Tuning a nanobody against bis(5'-nucleosyl)-tetraphosphatase

The target is bis(5'-nucleosyl)-tetraphosphatase [asymmetrical], from the Terrabacteria group.

Target sequence: MLKEYSCGAILYTYEEGIRKYILVMEASGTYGFPKGHKEGNETDMETAIREIKEETGIDPEFIPNLKRTIRYKLINQIEKEVTFFVAKYQNQELNIMDKTILSLKKLDLQSALNILKFQELKNILIEIDYILDTKGE

Starting nanobody, numbered sequentially along the chain: QVQLVESGGGLVQAGGSLRLSCAASGFTVSDYFMAWYRQAPGKEREWVAAIIGGDDGTKYADSVKGRFTISRDNAKNTVYLQMNSLKPEDTAVYYCYVLLGFSYWGQGTQVTVSA

Here is the predicted structure of the unmutated complex.
Amino acid sequence: MLKEYSCGAILYTYEEGIRKYILVMEASGTYGFPKGHKEGNETDMETAIREIKEETGIDPEFIPNLKRTIRYKLINQIEKEVTFFVAKYQNQELNIMDKTILSLKKLDLQSALNILKFQELKNILIEIDYILDTKGE
Amino acid sequence: QVQLVESGGGLVQAGGSLRLSCAASGFTVSDYFMAWYRQAPGKEREWVAAIIGGDDGTKYADSVKGRFTISRDNAKNTVYLQMNSLKPEDTAVYYCYVLLGFSYWGQGTQVTVSA
Repeated sequence: MLKEYSCGAILYTYEEGIRKYILVMEASGTYGFPKGHKEGNETDMETAIREIKEETGIDPEFIPNLKRTIRYKLINQIEKEVTFFVAKYQNQELNIMDKTILSLKKLDLQSALNILKFQELKNILIEIDYILDTKGE
Repeated sequence: QVQLVESGGGLVQAGGSLRLSCAASGFTVSDYFMAWYRQAPGKEREWVAAIIGGDDGTKYADSVKGRFTISRDNAKNTVYLQMNSLKPEDTAVYYCYVLLGFSYWGQGTQVTVSA
């Protein structure tokens, strides 16, 4: 059984008072949060920073002490484990720098929930959106 | 071993009420994100309501706000969905859900709302 381990972040910004989440489309054609595998001796956080920059062009600001680890199965039976930090940005332009990323979307909660394929991603987004509201983020 | 057992479904007329229960074992309900989902025939499973581990915060899909209430009883290790002002479009199989690294689902309970 093959397992994959990745790190990334639920990345958000505000537009006109509305929180918007950044979703990326990988070559598979599915939308998810920016993430990827560790390189060298990176920490989980260092991996997340690099992957966000490569996939979205953003230098993120992380929300302290907030992360979630989830597992899900891909169509090819690979089990994926991903740790997502939570990060924000403001006044930066999105830019795909990684050729494996086909598209970016900036979406409110309901639109993001509609486009995400994996249930585990929808669920942590719901939870994180609630937590961000509670923190005044 | 994680188990989720739903009960409380049934047939009800539009405007009526039902309370669903999800009895949990193998984990403590107060510690984890738990939710109710539903699936109507021919449609994908959709989120209905969630309760947040640690602080009892709640969140609802727009289609059910003001009509449904999620809650939990930590002493009974049980999560509830109080459904009021039911409409025919609420007809679905309702599933209890917990995220413990992986997704875990109950078997589902049928809710049927007649016009």

All structures and mutation effects here are inferred from computer predictions, and none is measured.

Step 1 pairs two binder mutations, G57R in the CDR2 loop and F102Y in CDR3. The starting nanobody has no reliable placement on the target, so neither original residue has known contacts. Might this variant be expected to bind more poorly?

Prediction: Yes, poorer binding is expected. The placement remains uncertain, leaving no contacts to explain the drop or to separate the two mutations. The starting design stays as the parent sequence, the one that the next step builds on.

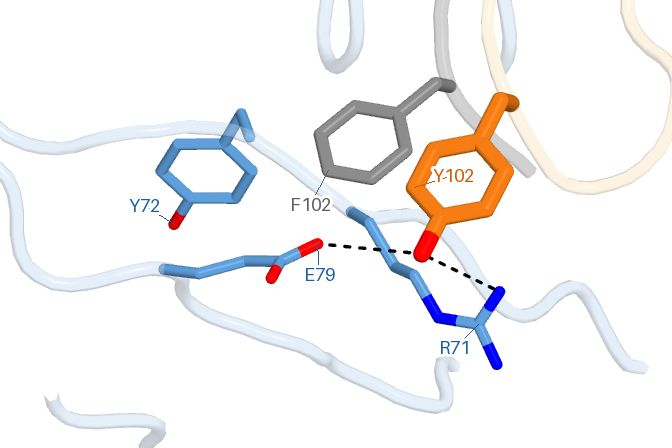
Binder mutation F102Y, with the old side chain in gray, the new one in orange, and target R71, Y72 and E79 in blue. Each close-up shows one of several predicted models, with close polar atoms joined by dashes; the discussion ignores those that don't recur across predictions.

Step 2 combines F33Y in CDR1 with G57N, again with no dependable picture of what the old residues touch. Should we prioritize this pair when choosing which binders to make?

Prediction: No, deprioritize it; predicted binding falls. Both mutations add polar groups, but the complex is still too uncertain to show where they go. The pair is dropped.

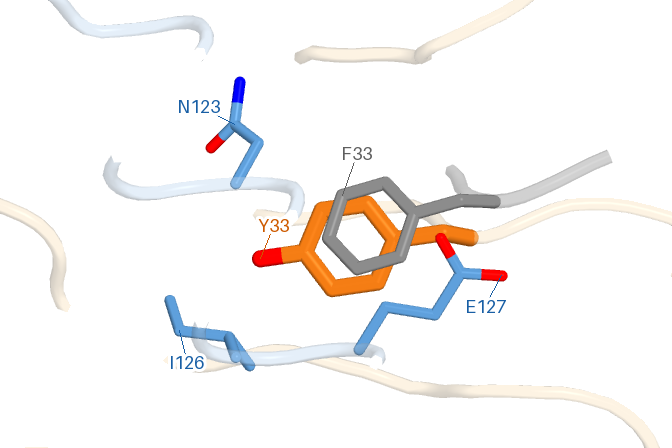
Binder mutation F33Y with target N123, I126 and E127.

Step 3 is Y32R, which trades a CDR1 tyrosine of unknown contacts for a positively charged arginine. Does the binder attach better than before?

Prediction: Yes, it is expected to attach better, and the modelled interface can now be read. R32 itself makes no consistent contact with the target, so the contacts do not explain the gain. An indirect effect on loop shape or overall charge is possible. Y32R joins the parent sequence.

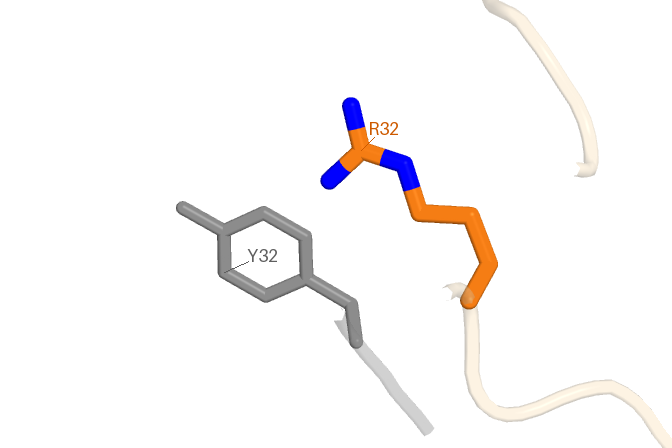
Binder mutation Y32R, with no target residue close enough to draw.

Step 4 is K59F in CDR2. The lysine lies against target I126, D129 and Y130 and forms salt bridges with target D129 and D133. Would K59F make the binder better?

Prediction: Probably not; it looks far worse, and the nanobody no longer has a clear position on the target. Phenylalanine cannot pair with the two aspartates, and its rigid ring may fit badly where a flexible chain lies. K59 stays.

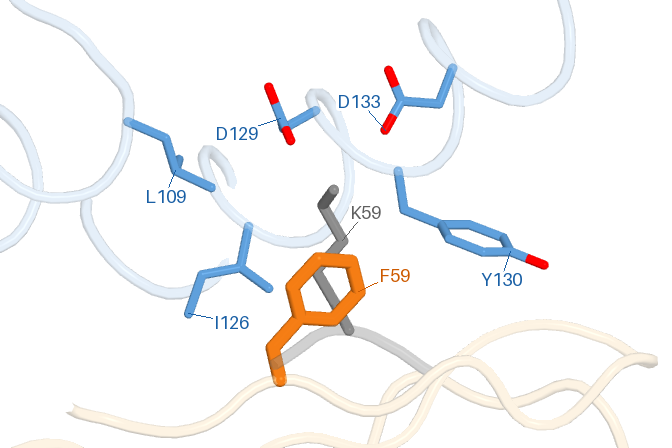
Binder mutation K59F among target L109, I126, D129, Y130 and D133.

Step 5 is S103K in CDR3, where the serine makes a hydrogen bond to target E120. What happens to binding if we go with S103K?

Prediction: Modelled binding gets weaker, and the binding geometry becomes uncertain. Lysine beside a glutamate sounds attractive, but its much longer chain may overshoot a partner that the serine hydroxyl already reaches. The parent sequence keeps S103.

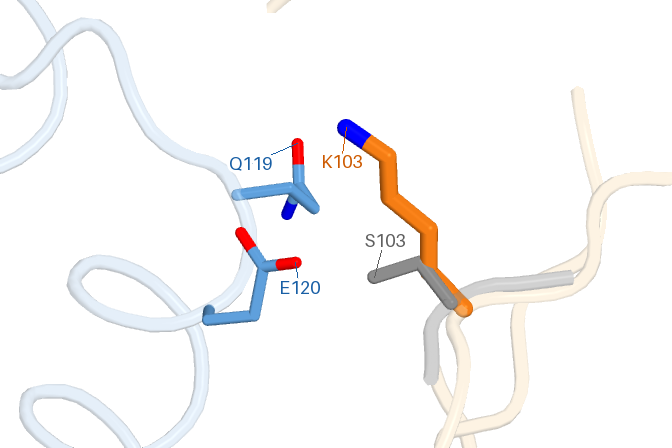
Binder mutation S103K beside target Q119 and E120.

Step 6 tries F33Y alone. In the current parent sequence, this phenylalanine rests on target N123, I126 and E127, along one face of a helix. Might the F33Y variant bind more poorly?

Prediction: Yes, much poorer binding is expected, and no trustworthy complex emerges. The only addition is a hydroxyl at the tip of the ring, which suggests that there is little room for it, or no partner to compensate for burying it. F33 is retained.

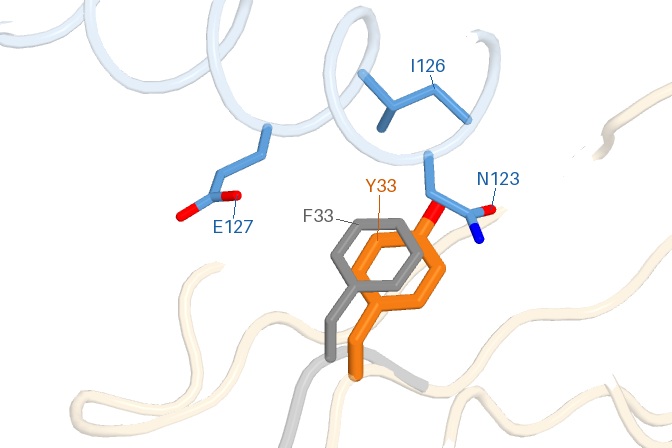
Binder mutation F33Y next to target N123, I126 and E127.

Step 7 is G54P, at a CDR2 glycine with no lasting contact to the target. Does G54P deserve priority among the binders to make?

Prediction: No, move it down the queue; computed binding falls. Proline makes no steady contact either, so the cause is not visible at the interface. It may restrict a backbone shape that glycine allows, and the mutation is left behind.

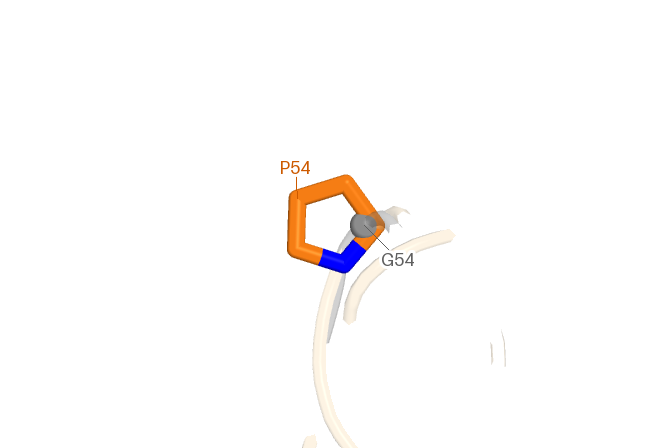
Binder mutation G54P, with no target residue near enough to show.

Step 8 is G57W, which puts the largest side chain where a glycine only grazes target Y130. Does the nanobody hold the target better afterward?

Prediction: No, it is expected to hold on far less well, and its placement becomes unreliable. Tryptophan could in principle stack on a tyrosine, but this part of the loop probably lacks the space or depends on glycine's flexibility. G57 stays.

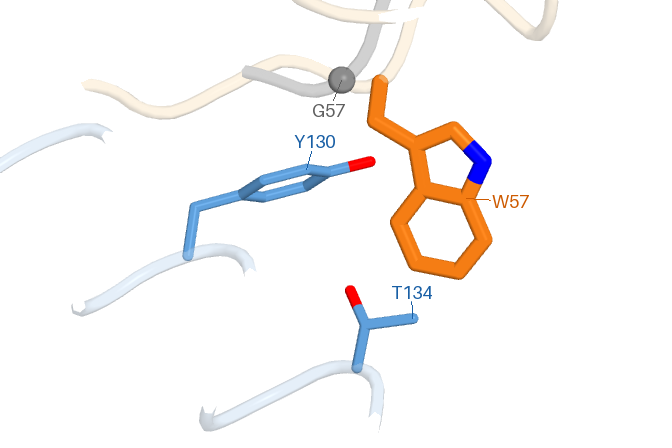
Binder mutation G57W with target Y130 and T134.

Step 9 makes F33W together with G101R in CDR3. Binder F33 sits against target N123, I126 and E127, while binder G101 just brushes target R71. Would the pair make a better binder?

Prediction: Probably not; it looks much worse, with no well-defined complex. A larger ring may crowd the helix, in line with F33Y, and the new arginine may be repelled by target R71. Either or both could be responsible, and neither is kept.

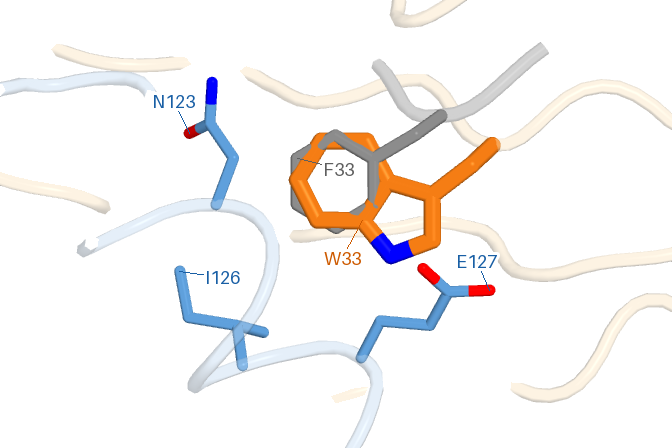
Binder mutation F33W beside target N123, I126 and E127.

Step 10 tests F102Y by itself. The phenylalanine leans on target K73. What happens to binding with tyrosine here?

Prediction: Nothing really; predicted binding is roughly unchanged. Y102 makes a hydrogen bond to target E79 in place of the packing against K73, apparently an even trade. With no advantage to carry forward, the parent sequence keeps F102.

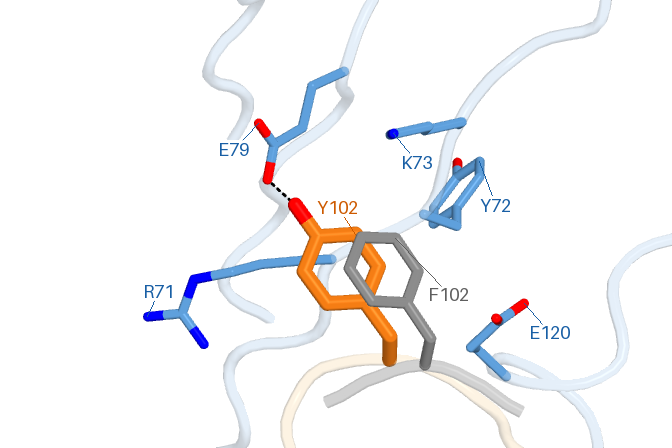
Binder mutation F102Y among target R71, Y72, K73, E79 and E120.

Step 11 is T58S, which removes a methyl group from a CDR2 threonine in slight contact with target Y130. Should we expect this variant to bind more poorly?

Prediction: Yes, poorer binding is expected. Serine keeps the same faint contact, so the interface offers no explanation. Threonine's branched side chain may help hold the local backbone in shape. T58S is set aside.

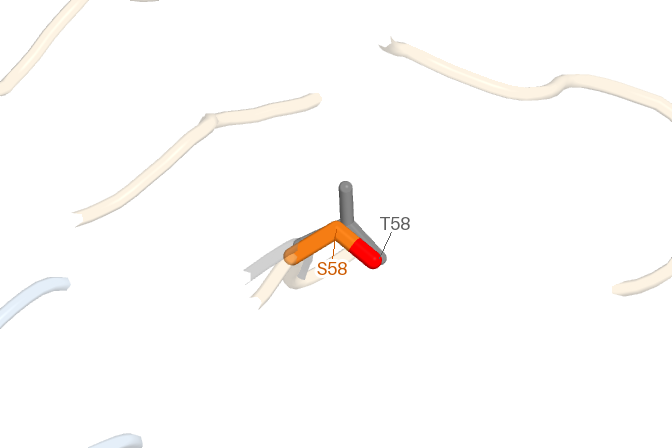
Binder mutation T58S, with no target residue within drawing distance.

Step 12 is G57I, a branched hydrophobic side chain in place of the glycine that skims target Y130. Should we prioritize G57I?

Prediction: No, deprioritize it; predicted binding falls sharply, and the nanobody cannot be placed with confidence. Isoleucine and tryptophan each do badly here alone, and the pairs containing arginine or asparagine also lose ground. A need for glycine's small size or backbone freedom would fit all four, and G57 remains.

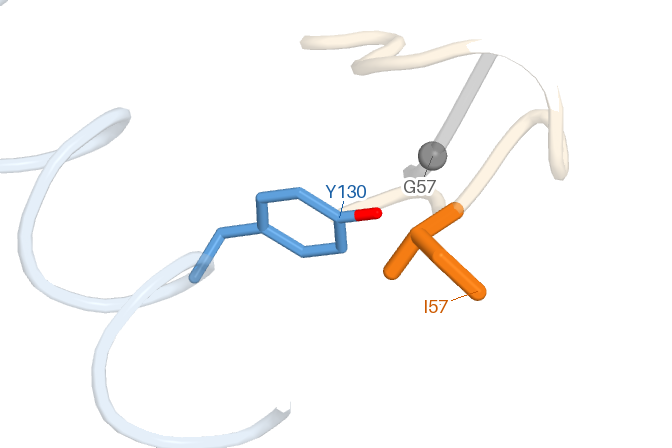
Binder mutation G57I next to target Y130.

Step 13 is F33H, a smaller and more polar ring where phenylalanine meets target N123, I126 and E127. Does the binder attach better after F33H?

Prediction: No, it should attach about as before. H33 packs only against target E127, and other contacts shift. Binder R45 gains a backbone hydrogen bond to target Q119, binder D55 settles against target Y130, and the backbones of binder G101 and target R71 form a hydrogen bond. Meanwhile, binder Y37 loses its hydrogen bonds to target Q119 and N123, and binder Y97 stops packing against Q119. The gains and losses seem to cancel, and position 33 appears to tolerate a smaller ring more readily than a larger one. F33 stays in the parent sequence.

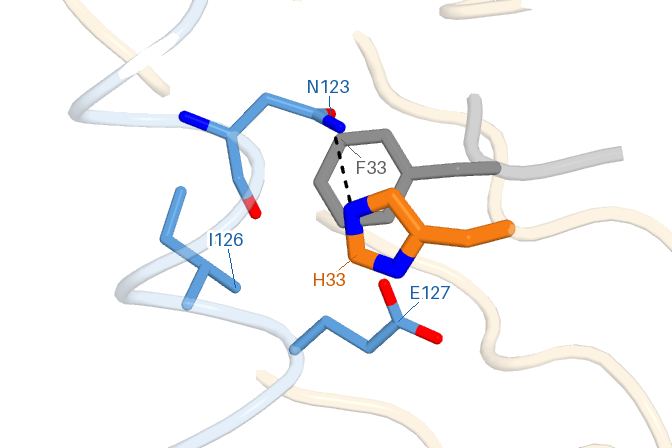
Binder mutation F33H with target N123, I126 and E127.

Step 14 combines D56G and T58K in CDR2. The aspartate has no regular contact with the target, and the threonine lightly touches target Y130. Would these mutations make the binder better?

Prediction: Probably, yes. G56 still has no steady contact and K58 only grazes Y130, but nearby binder D55 now packs against that tyrosine. Glycine may let the loop settle closer. Removing an acid and adding a base may also suit a target patch carrying E127, D129 and D133. Neither mutation can take the credit alone, and both enter the parent sequence alongside Y32R.

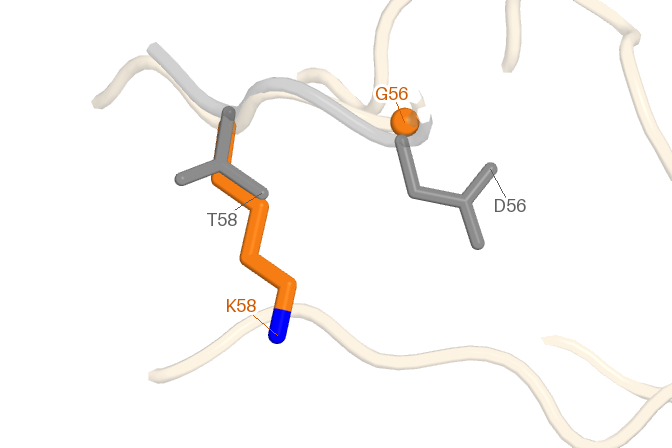
Binder mutations D56G and T58K, with no target residue close enough to draw.

Step 15 is K59V. The lysine still lies along target I126, D129 and Y130, with its charge paired to target D129 and D133. What happens to binding if we go with valine?

Prediction: Computed binding gets weaker. V59 keeps only the packing against Y130, and the salt bridges are gone. Elsewhere, binder F102 picks up target Y72, while binder Y97 loses its packing with target Q119. Since valine and phenylalanine both fall short of lysine, the missing charge is the likely common cause. K59 is kept.

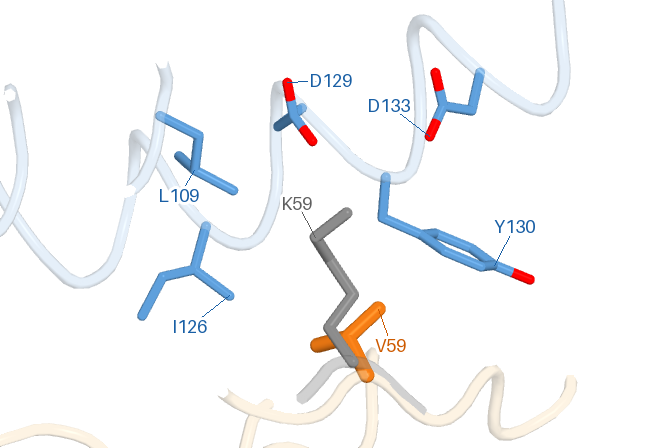
Binder mutation K59V among target L109, I126, D129, Y130 and D133.

Step 16 is L99F in CDR3, where the leucine only just reaches target N123. Might the L99F variant be expected to bind more poorly?

Prediction: No; it is predicted to bind far better. F99 lightly touches target E120 and N123, and binder W47 gains packing against target L109. Some packing is also lost, between binder Y37 and target Q119 and between binder K59 and target I126. These modest changes do not readily explain so large a gain, though the ring may brace CDR3 or adjust how the nanobody sits. L99F joins the parent sequence.

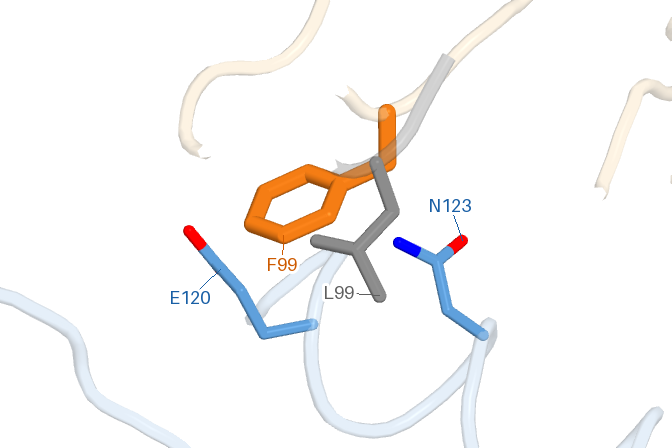
Binder mutation L99F beside target E120 and N123.

Step 17 pairs A50I in CDR2 with F99Y. The alanine has a glancing contact with target I126, as does the phenylalanine with target E120 and N123. Is this a pair to prioritize?

Prediction: No, deprioritize it; predicted binding falls steeply, and the arrangement of the complex becomes unclear. Isoleucine could crowd target I126, or the added hydroxyl could fit poorly at position 99, but the two effects cannot be separated. Both mutations are discarded.

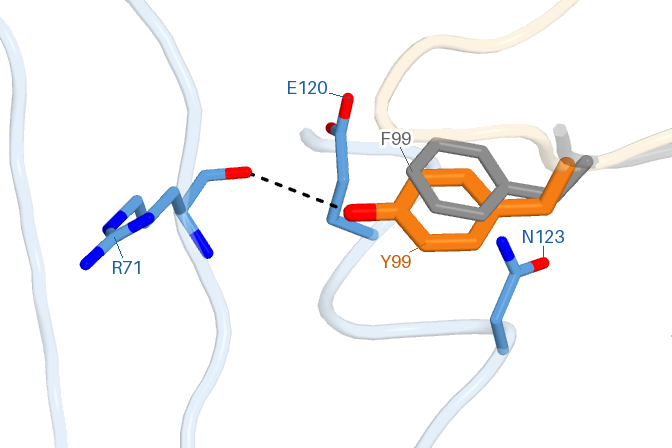
Binder mutation F99Y with target R71, E120 and N123.

The best design overall comes from step 16 and carries Y32R, D56G, T58K and L99F. It is predicted to bind far better than the starting nanobody, with a confidently modelled interface.

Final sequence: QVQLVESGGGLVQAGGSLRLSCAASGFTVSDRFMAWYRQAPGKEREWVAAIIGGDGGKKYADSVKGRFTISRDNAKNTVYLQMNSLKPEDTAVYYCYVFLGFSYWGQGTQVTVSA

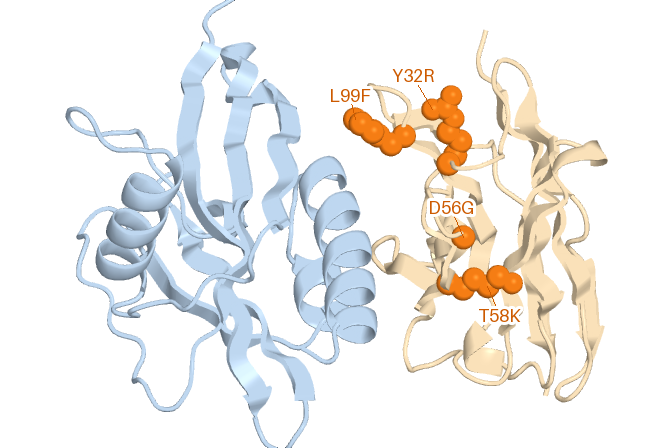
The whole final complex, with the target in pale blue, the binder in pale orange, and side chains that differ from the start as orange spheres.

So what does this target want from a binder? The predictions favor aromatic and hydrophobic side chains laid across the helical surface between target L109 and D133. Binder W47, in the framework, covers target L109, L113 and I126 and makes a backbone hydrogen bond to target Q110. Binder F33 rests on target N123 and I126, binder I52 on target E127 and Y130, and binder W105 on target Q119. Polar groups complete the fit: binder Y37 hydrogen bonds to target Q119, binder Y97 packs against target Q119 and N123 and hydrogen bonds to the latter, and binder D55 both packs against and hydrogen bonds to target Y130. Of these binder positions only 33 is varied, so the case for the others rests on the modelled structure.

At the tested binder positions, the predictions favor lysine at 59 to pair with target D129 and D133, a ring no larger than phenylalanine at 33, phenylalanine over leucine at 99, and serine over lysine at 103. Position 102 accepts phenylalanine or tyrosine. They also favor glycine at 54 and 57, arginine at 32, and G56 together with K58, all with little or no direct contact. Indeed, every retained mutation is at a residue that touches the target lightly at most, so such positions are worth exploring.

The predictions argue against removing the charge at 59, enlarging the ring at 33, adding bulk at 57, putting proline at 54 or serine at 58, and combining A50I with F99Y.